Student: What is the target, and where does the binder sit?

Tutor: It is a peroxiredoxin, a peroxide-reducing enzyme, from the Bacteroidota/Chlorobiota group. The site spans a helix, nearby loops and a short stretch of strand.

Student: Here is the target sequence: MTIKTGDMIPEFSLNSFSHSDEVKKYSISDFKGKKNVLLVFFPMAFTGVCSEQNCTISDSLGDFASKDLEVLGISTDGTFVQKEFAKTKGIKYPLLSDFNREVIKKLGLVHDVFAHEQKETAKRAVVLINKEGEITYMEITENPGVQVKFDKLKEAVEALG

And the starting minibinder, of 87 residues: GFMELLGRLNHLQQNFVKYLAFRLPEEDLDELRRKVAENVDDPDAIARFIVEGARIAGPEAVRDVRAMVDQYVSDPEFKRYLRRYLQ

Backbone model:
């Protein structure tokens, strides 16, 4: 079933290589009691919309510094593809690889058919999680060509304790 | 185009082709796309074209593709096959 505001975020772990010399595992439970988390789901690394959205969020990290916010991007691209994407576009937060679709399936964020018959990519979504592990804000765009509402995201981040 | 090719490939093949799209000059990527598109039903041929693309992209790409094989390819026989071509 699809997650919604008010749910506790299910446990998951994903690998990242975008910002380290070795593959690093991130577990969502590592942040509980410590940091708020913003998950940025995007369909795949190549699209202009994915580049624009991730760059916009990356450029805004300074605005979020006072909120103890960890920002993590998630796509079904492999870790090496994500490393090249982050390098090419200057993305400053870690990208986590849901290569096997396990997390997007668990959370109900599967985009069944993306451009040109590309199957089972991540929906474009943002999921904001407080220090207790509760989802406090989310937006899912059903049209992958449309970015999330950045002003609404900023309001939700400002509302964090 | 490129997105249409990706839709005809399985998820593992897509991963390698997307990686090379970041690493190859445009003309070499166009050649890779053509060869892969002509051979979508021949996974051994696609694997050889991926290895060729990595070699054109340089030693770092060869190292990365080898690491990707180790990380994502689960079939031991197929893993050994790919490693042979990456030497």
């Amino acid at each position: 079933m699809t997650i919604k505001t008010g749910d506790m975020i299910p446990e998951f772990s994903l690998n990242s290589f975008s910002h380290s010399d070795e593959v690093k595992k991130y577990s969502i439970s590592d942040f509980k009691g410590k940091k708020n988390v913003l998950l940025v789901f995007f369909p795949m690394a190549f699209t202009g919309v994915c580049s624009e959205q991730n760059c916009t969020i990356s450029d805004s990290l300074g605005d979020f510094a006072s909120k103890d916010l960890e920002v993590l991007g998630i796509s079904t691209d492999g870790t090496f593809v994500q490393k090249e994407f982050a390098k090419t576009k200057g993305i400053k937060y870690p990208l986590l690889s849901d290569f096997n679709r396990e997390v997007i399936k668990k959370l109900g964020l599967v985009h069944d058919v993306f451009a040109h018959e590309q199957k089972e990519t991540a929906k474009r979504a943002v999921v904001l999680i407080n220090k207790e592990g509760e989802i406090t804000y989310m937006e899912i765009t059903e049209n992958p060509g449309v970015q999330v509402k950045f002003d609404k995201l900023k309001e939700a981040v400002e509302a964090l304790g | 185009g490129f997105m249409e090719l990706l839709g005809r490939l399985n998820h593992l093949q897509q991963n390698f082709v997307k990686y090379l799209a970041f690493r190859l000059p445009e003309e070499d990527l166009d050649e890779l796309r053509r060869k892969v598109a002509e051979n979508v039903d021949d996974p051994d041929a696609i694997a050889r074209f991926i290895v060729e693309g990595a070699r054109i992209a340089g030693p770092e790409a060869v190292r990365d593709v080898r690491a990707m094989v180790d990380q994502y390819v689960s079939d031991p026989e197929f893993k050994r096959y790919l490693r042979r071509y990456l030497q």

How do they meet?

Tutor: The binder uses helices 1, 2 and 5. The target offers aromatic rings at Phe46, Phe80, Phe85 and Phe99, and charges at Asp77, Glu84 and Arg101. Every structure and effect on binding here is computed rather than measured. Each mutant is compared with the parent, the best design so far.

Student: Can you tell me whether R23K with Y81H improves or worsens binding?

Tutor: The pair is predicted to improve it, and this mutant becomes the parent. On helix 2, Lys23 keeps the arginine's packing and salt bridge with target Glu84, though it sits near the like charge of target Lys87. Position 81, on helix 6, has no steady target contact either way. These contacts don't explain the gain.

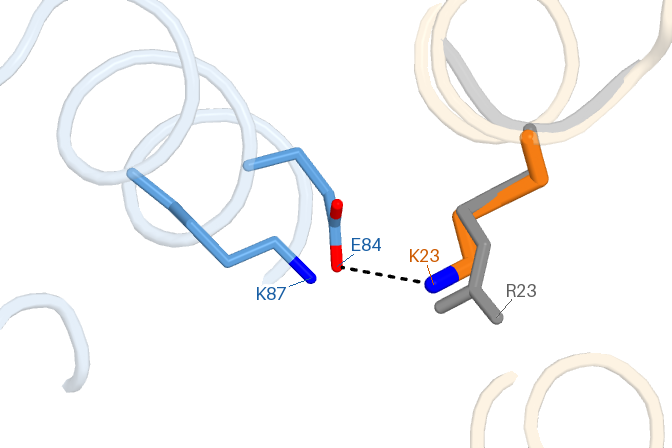
R23K beside target Glu84 and Lys87, with the old side chain gray, the new one orange and target residues blue. Throughout, dashed lines are the polar contacts of just the one model drawn; a bond that most other predictions lack is treated as absent in the text.

Student: Is complex formation favoured or disfavoured by M68R with Y72F?

Tutor: Strongly disfavoured in the prediction, with no reliable pose. On the parent's helix 5, Met68 rests on target Phe80, while Tyr72 hydrogen-bonds to the backbone of target Thr79 and lies against Phe99. Adding charge at a greasy contact and removing the tyrosine's hydroxyl could both hurt.

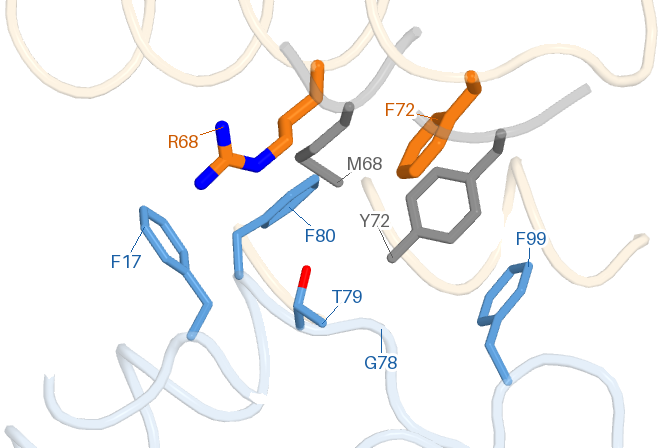
Y72F and M68R near target Thr79, Phe80 and Phe99.

Student: Characterise the binding outcome of K18V.

Tutor: Impaired binding is predicted. Lys18, on helix 2, lays its carbon chain against target Phe46 and Val81 and forms a salt bridge with Asp77. Of these, valine keeps only Val81, presumably because it lacks both reach and charge.

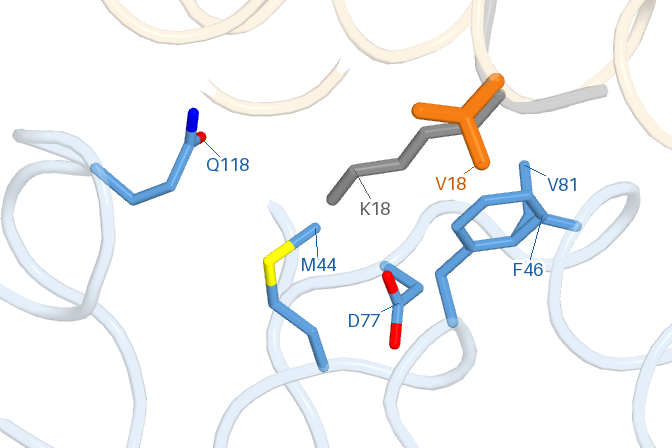
K18V near target Phe46, Asp77 and Val81.

Student: Do G7H, A67V and Y72V together make this binder stickier?

Tutor: No, it is predicted to be far less sticky, and no dependable pose emerges. Gly7, on helix 1, only grazes target His116 to Gln118, and Ala67, on helix 5, sits against target Phe80. Larger side chains might crowd either spot, and Val72 cannot supply the tyrosine's hydrogen bond. The effects can't be separated.

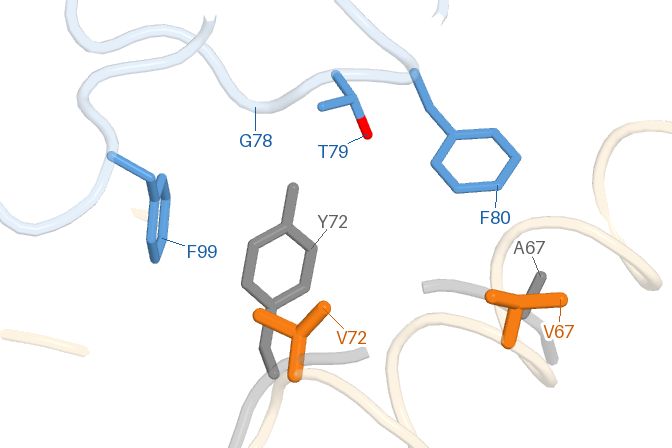
Y72V and A67V laid onto the parent's pose, near target Thr79, Phe80 and Phe99.

Student: Does combining E4M, L6M and N15F improve or worsen binding?

Tutor: It greatly worsens predicted binding, leaving the pose uncertain. On the parent's helix 1, Glu4 touches target His116 and Leu6 skims Met44 and Gln118. On helix 2, Asn15 hydrogen-bonds to the backbone of target Gly78 and meets Phe99. A bulky phenylalanine cannot make that bond, which is one possible cause.

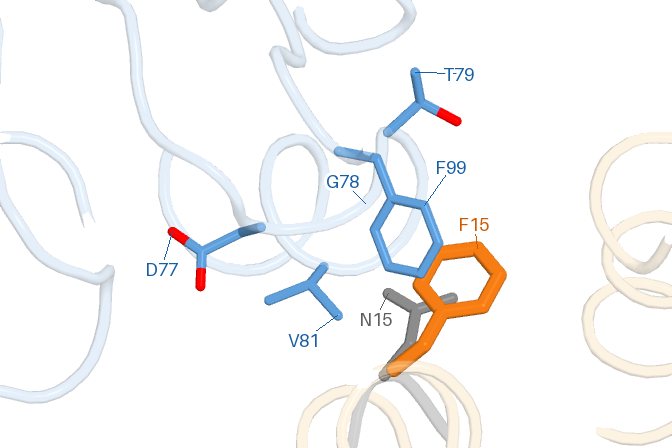
N15F laid onto the parent's pose, near target Gly78 and Phe99.

Student: Is the complex favoured by M3A, H11W and F22V?

Tutor: It is computed to be heavily disfavoured. Position 3, on helix 1, trades target Met44 for Glu117. On helix 2, Trp11 spreads across target Phe99 to Arg101 and Glu120, but loses the histidine's hydrogen bonds to Arg101 and the Lys119 backbone. Val22 keeps target Phe46 and Glu84 but misses Phe85 and Thr88. The tryptophan's broader contact apparently doesn't offset the losses.

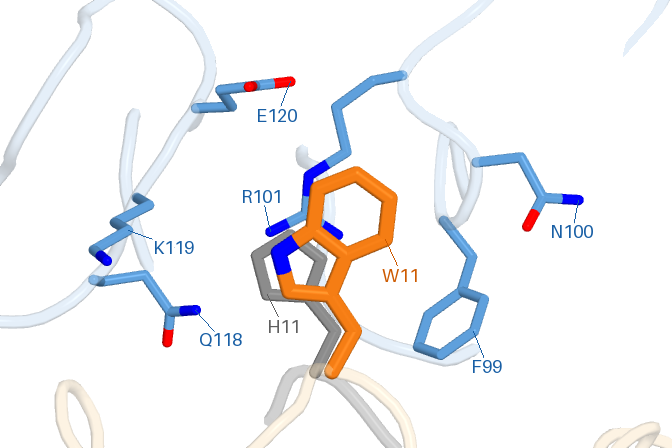
H11W near target Phe99, Arg101, Lys119 and Glu120.

Student: Characterise the outcome of E4H, H11F and F22H.

Tutor: Severely impaired binding is expected. His4 swaps contact with target His116 for a hydrogen bond to Glu117. Phe11 lies against target Arg101, Lys119 and Glu120 without either of the histidine's hydrogen bonds, and the smaller, more polar His22 retains only target Phe46. Either helix 2 change could be costly.

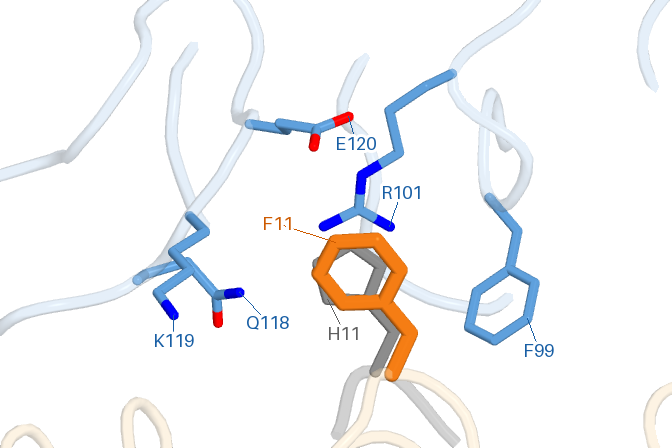
H11F near target Arg101, Lys119 and Glu120.

Student: Does M68T make the binder stickier?

Tutor: No, much less sticky, by the prediction. Methionine packs against target Phe80, whereas the short threonine hardly reaches it. On helix 2, Lys18 also loses target Val81, and Tyr19 loses Glu84. This single change suggests that a long, flexible, nonpolar side chain here helps seat both helices.

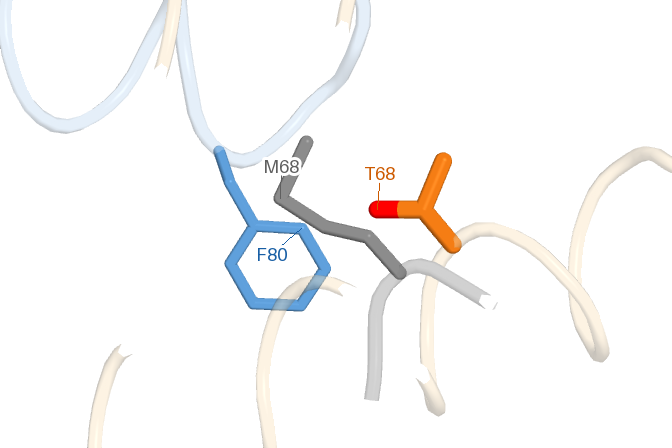
M68T beside target Phe80.

Student: Do A67R, M68E and Y72N improve or worsen binding?

Tutor: They worsen it greatly in the model, and the binder shifts. Arg67 leaves target Phe80 for Phe17 and Val23. Glu68 still touches Phe80 and hydrogen-bonds to target Thr79, while Asn72 now bonds to the target's Asn15, Ser97 and Asn100. Meanwhile, binder Met3 and Glu4 lose their contacts, and His11 loses its bond to target Arg101. New bonds on helix 5 seem a poor exchange for dislodging the other helices.

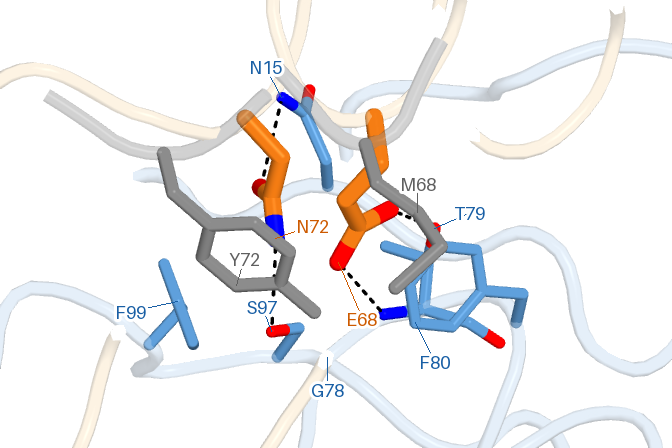
Y72N and M68E, with the old binder laid onto the new pose, near target Asn15, Thr79, Phe80 and Ser97.

Student: Is complex formation favoured or disfavoured by F22N?

Tutor: Strongly disfavoured, the prediction says, with no trustworthy pose. The parent's Phe22 nestles among target Phe46, Glu84, Phe85 and Thr88. A small polar amide probably cannot fill that partly aromatic pocket, and burying it would mean giving up bonds to water.

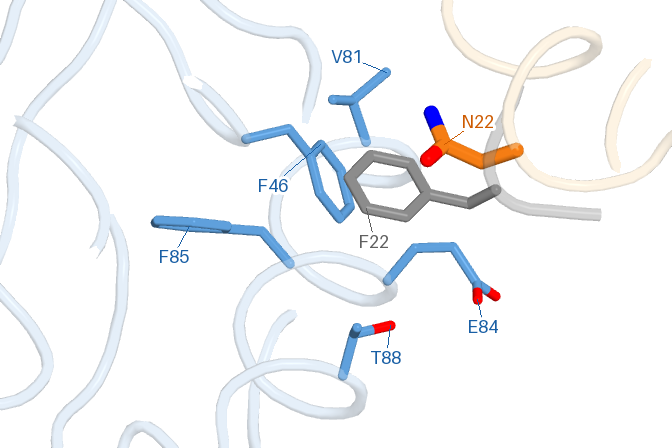
F22N near target Phe46, Glu84, Phe85 and Thr88.

Student: Characterise the binding outcome of F22L.

Tutor: Predicted binding is greatly impaired. Leucine keeps target Phe46 and Glu84 and adds Val81, but loses Phe85 and Thr88. Binder Glu4, Lys18 and Tyr19 each lose a contact too. Being hydrophobic seems insufficient: the pocket appears to need the ring's size and flat shape.

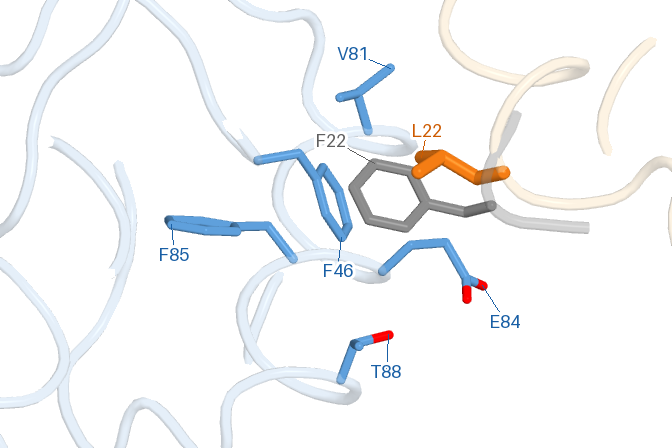
F22L near target Phe46, Val81, Phe85 and Thr88.

Student: Does H11Q make the binder stickier?

Tutor: No, it is modelled as far less sticky. Glutamine still touches target Arg101, but the hydrogen bonds to Arg101 and the Lys119 backbone vanish, as with tryptophan and phenylalanine. Histidine's rigid ring probably positions a donor and an acceptor in a way the flexible amide does not.

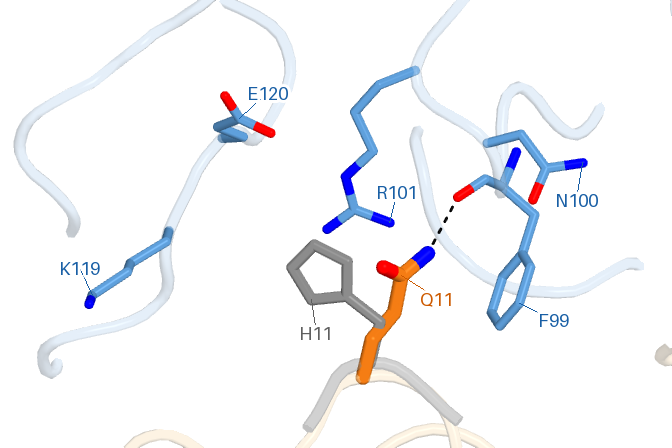
H11Q near target Arg101 and Lys119.

Student: Can you tell me whether K18H improves or worsens binding?

Tutor: It is predicted to worsen it. Histidine keeps target Val81, meets Met44 and Ala45, and hydrogen-bonds to the Ala45 backbone. Like valine, though, it gives up Phe46 and the Asp77 salt bridge, suggesting that lysine's long chain and charged tip are hard to replace.

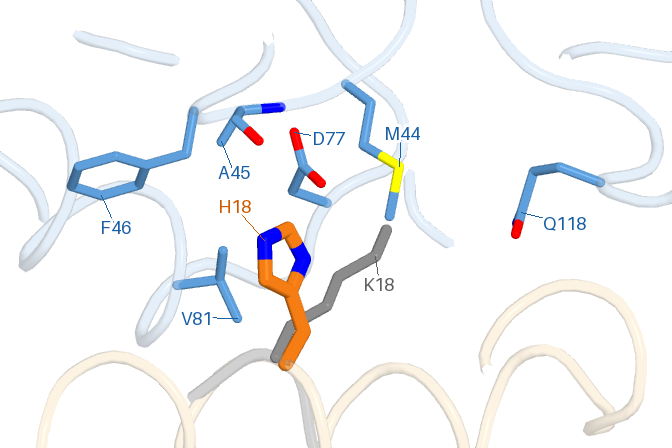
K18H near target Met44, Ala45, Phe46 and Asp77.

Student: Is the complex favoured by M68W with Q71M?

Tutor: It is sharply disfavoured in the computation, and no pose is convincing. Tryptophan may be too bulky where Met68 meets target Phe80. Further along helix 5, methionine cannot make Gln71's hydrogen bond to target Thr79. Neither change can be singled out.

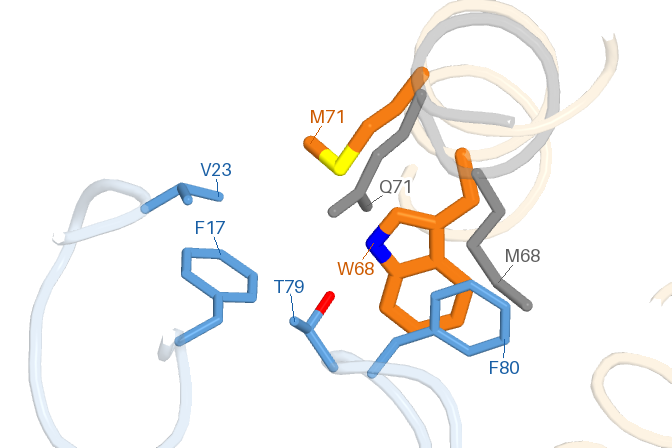
M68W and Q71M near target Val23, Thr79 and Phe80.

Student: Characterise the outcome of F2Y with A67V.

Tutor: Binding is predicted to be badly impaired. Phe2, on helix 1, leans on target Phe46, but the more polar tyrosine makes no steady contact. Val67 touches target Phe80, as alanine does. On helix 2, Tyr19 and Lys23 stop packing against target Glu84, and Phe22 loses Phe85. Either change might be unseating that helix.

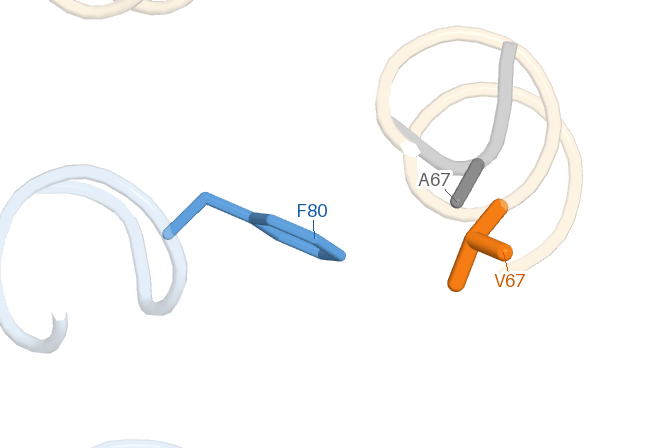
A67V beside target Phe80.

Student: Do L6F, K18Q and Q71N make the binder stickier?

Tutor: No, far less sticky is the prediction, with no clear pose. Phe6 adds bulk where leucine only brushes the target. Neutral Gln18 cannot form the salt bridge with target Asp77, and the shorter Asn71 may not reach Thr79. Losing the lysine plausibly contributes, given the single changes there.

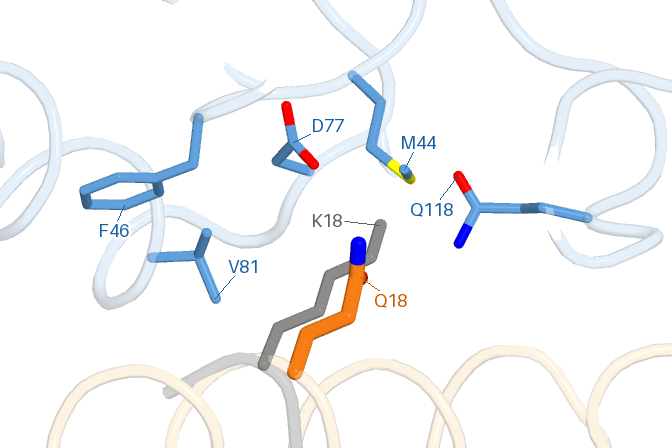
K18Q near target Phe46, Asp77 and Val81.

Student: Does Y72E improve or worsen binding?

Tutor: It improves predicted binding, so the new parent carries Y72E alongside R23K and Y81H. Glutamate keeps the bond to the target's Thr79 backbone, adds one to its side chain, and trades Phe99 for Phe80. Binder Leu12 picks up Phe99, while Gln71 loses its Thr79 bond. A carboxylate can accept from both a backbone NH and a hydroxyl, which may matter more here than a ring.

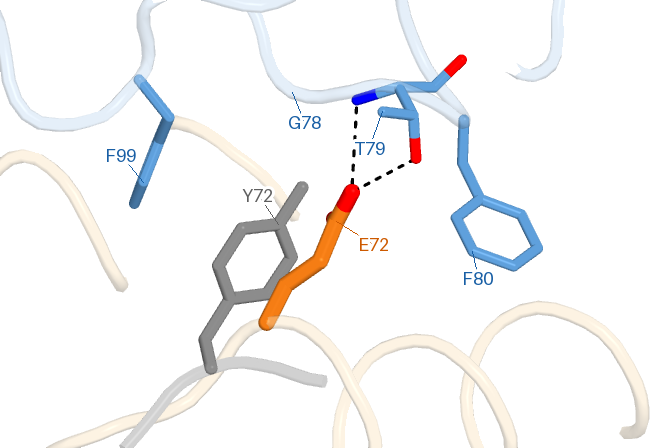
Y72E near target Thr79, Phe80 and Phe99.

Student: Is complex formation favoured or disfavoured by L12E, E60K and Q71M?

Tutor: Favoured, in the prediction, and all three changes carry forward. On helix 2, Glu12 touches target Phe99 as leucine does. On helix 5, Lys60 has no steady contact but removes a negative charge near target Glu84. Met71 packs against target Val23 and Phe80, which glutamine only skims. With Glu72 bonding to Thr79, position 71 may be free to turn hydrophobic, though no change is isolated.

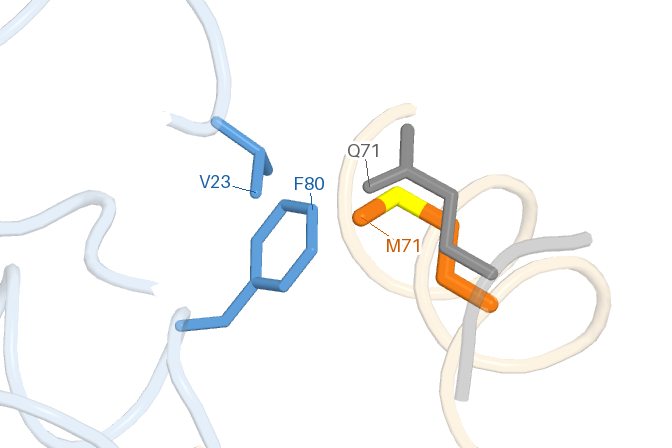
Q71M beside target Val23 and Phe80.

Student: Which design is best overall?

Tutor: That mutant, carrying L12E, R23K, E60K, Q71M, Y72E and Y81H. It is predicted to bind far better than the start, with a confidently modelled interface. Its sequence is: GFMELLGRLNHEQQNFVKYLAFKLPEEDLDELRRKVAENVDDPDAIARFIVEGARIAGPKAVRDVRAMVDMEVSDPEFKRHLRRYLQ

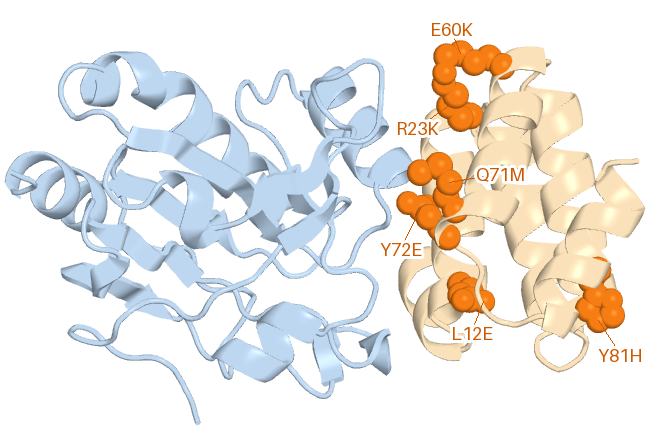
The whole final complex, with the target pale blue, the binder pale orange and side chains that differ from the start as orange spheres.

Student: So what does this target want from a binder?

Tutor: On helix 2, the predictions favour Phe22 filling the pocket by target Phe46 and Phe85, His11 hydrogen-bonding to Arg101 and the Lys119 backbone, and Lys18 reaching Asp77. On helix 5, they favour Met68 against target Phe80 and Glu72 bonding to Thr79.

With less direct support, they favour Met71 on target Val23 and Phe80, a positive residue at 23, and no negative charge at 60. Binder Phe2, Asn15 and Ala67 look worth keeping, though they only change in combinations.

They disfavour smaller or polar side chains at 22, a short one at 68, losing the charge at 18, and replacing His11, even with a larger ring that touches more of the target.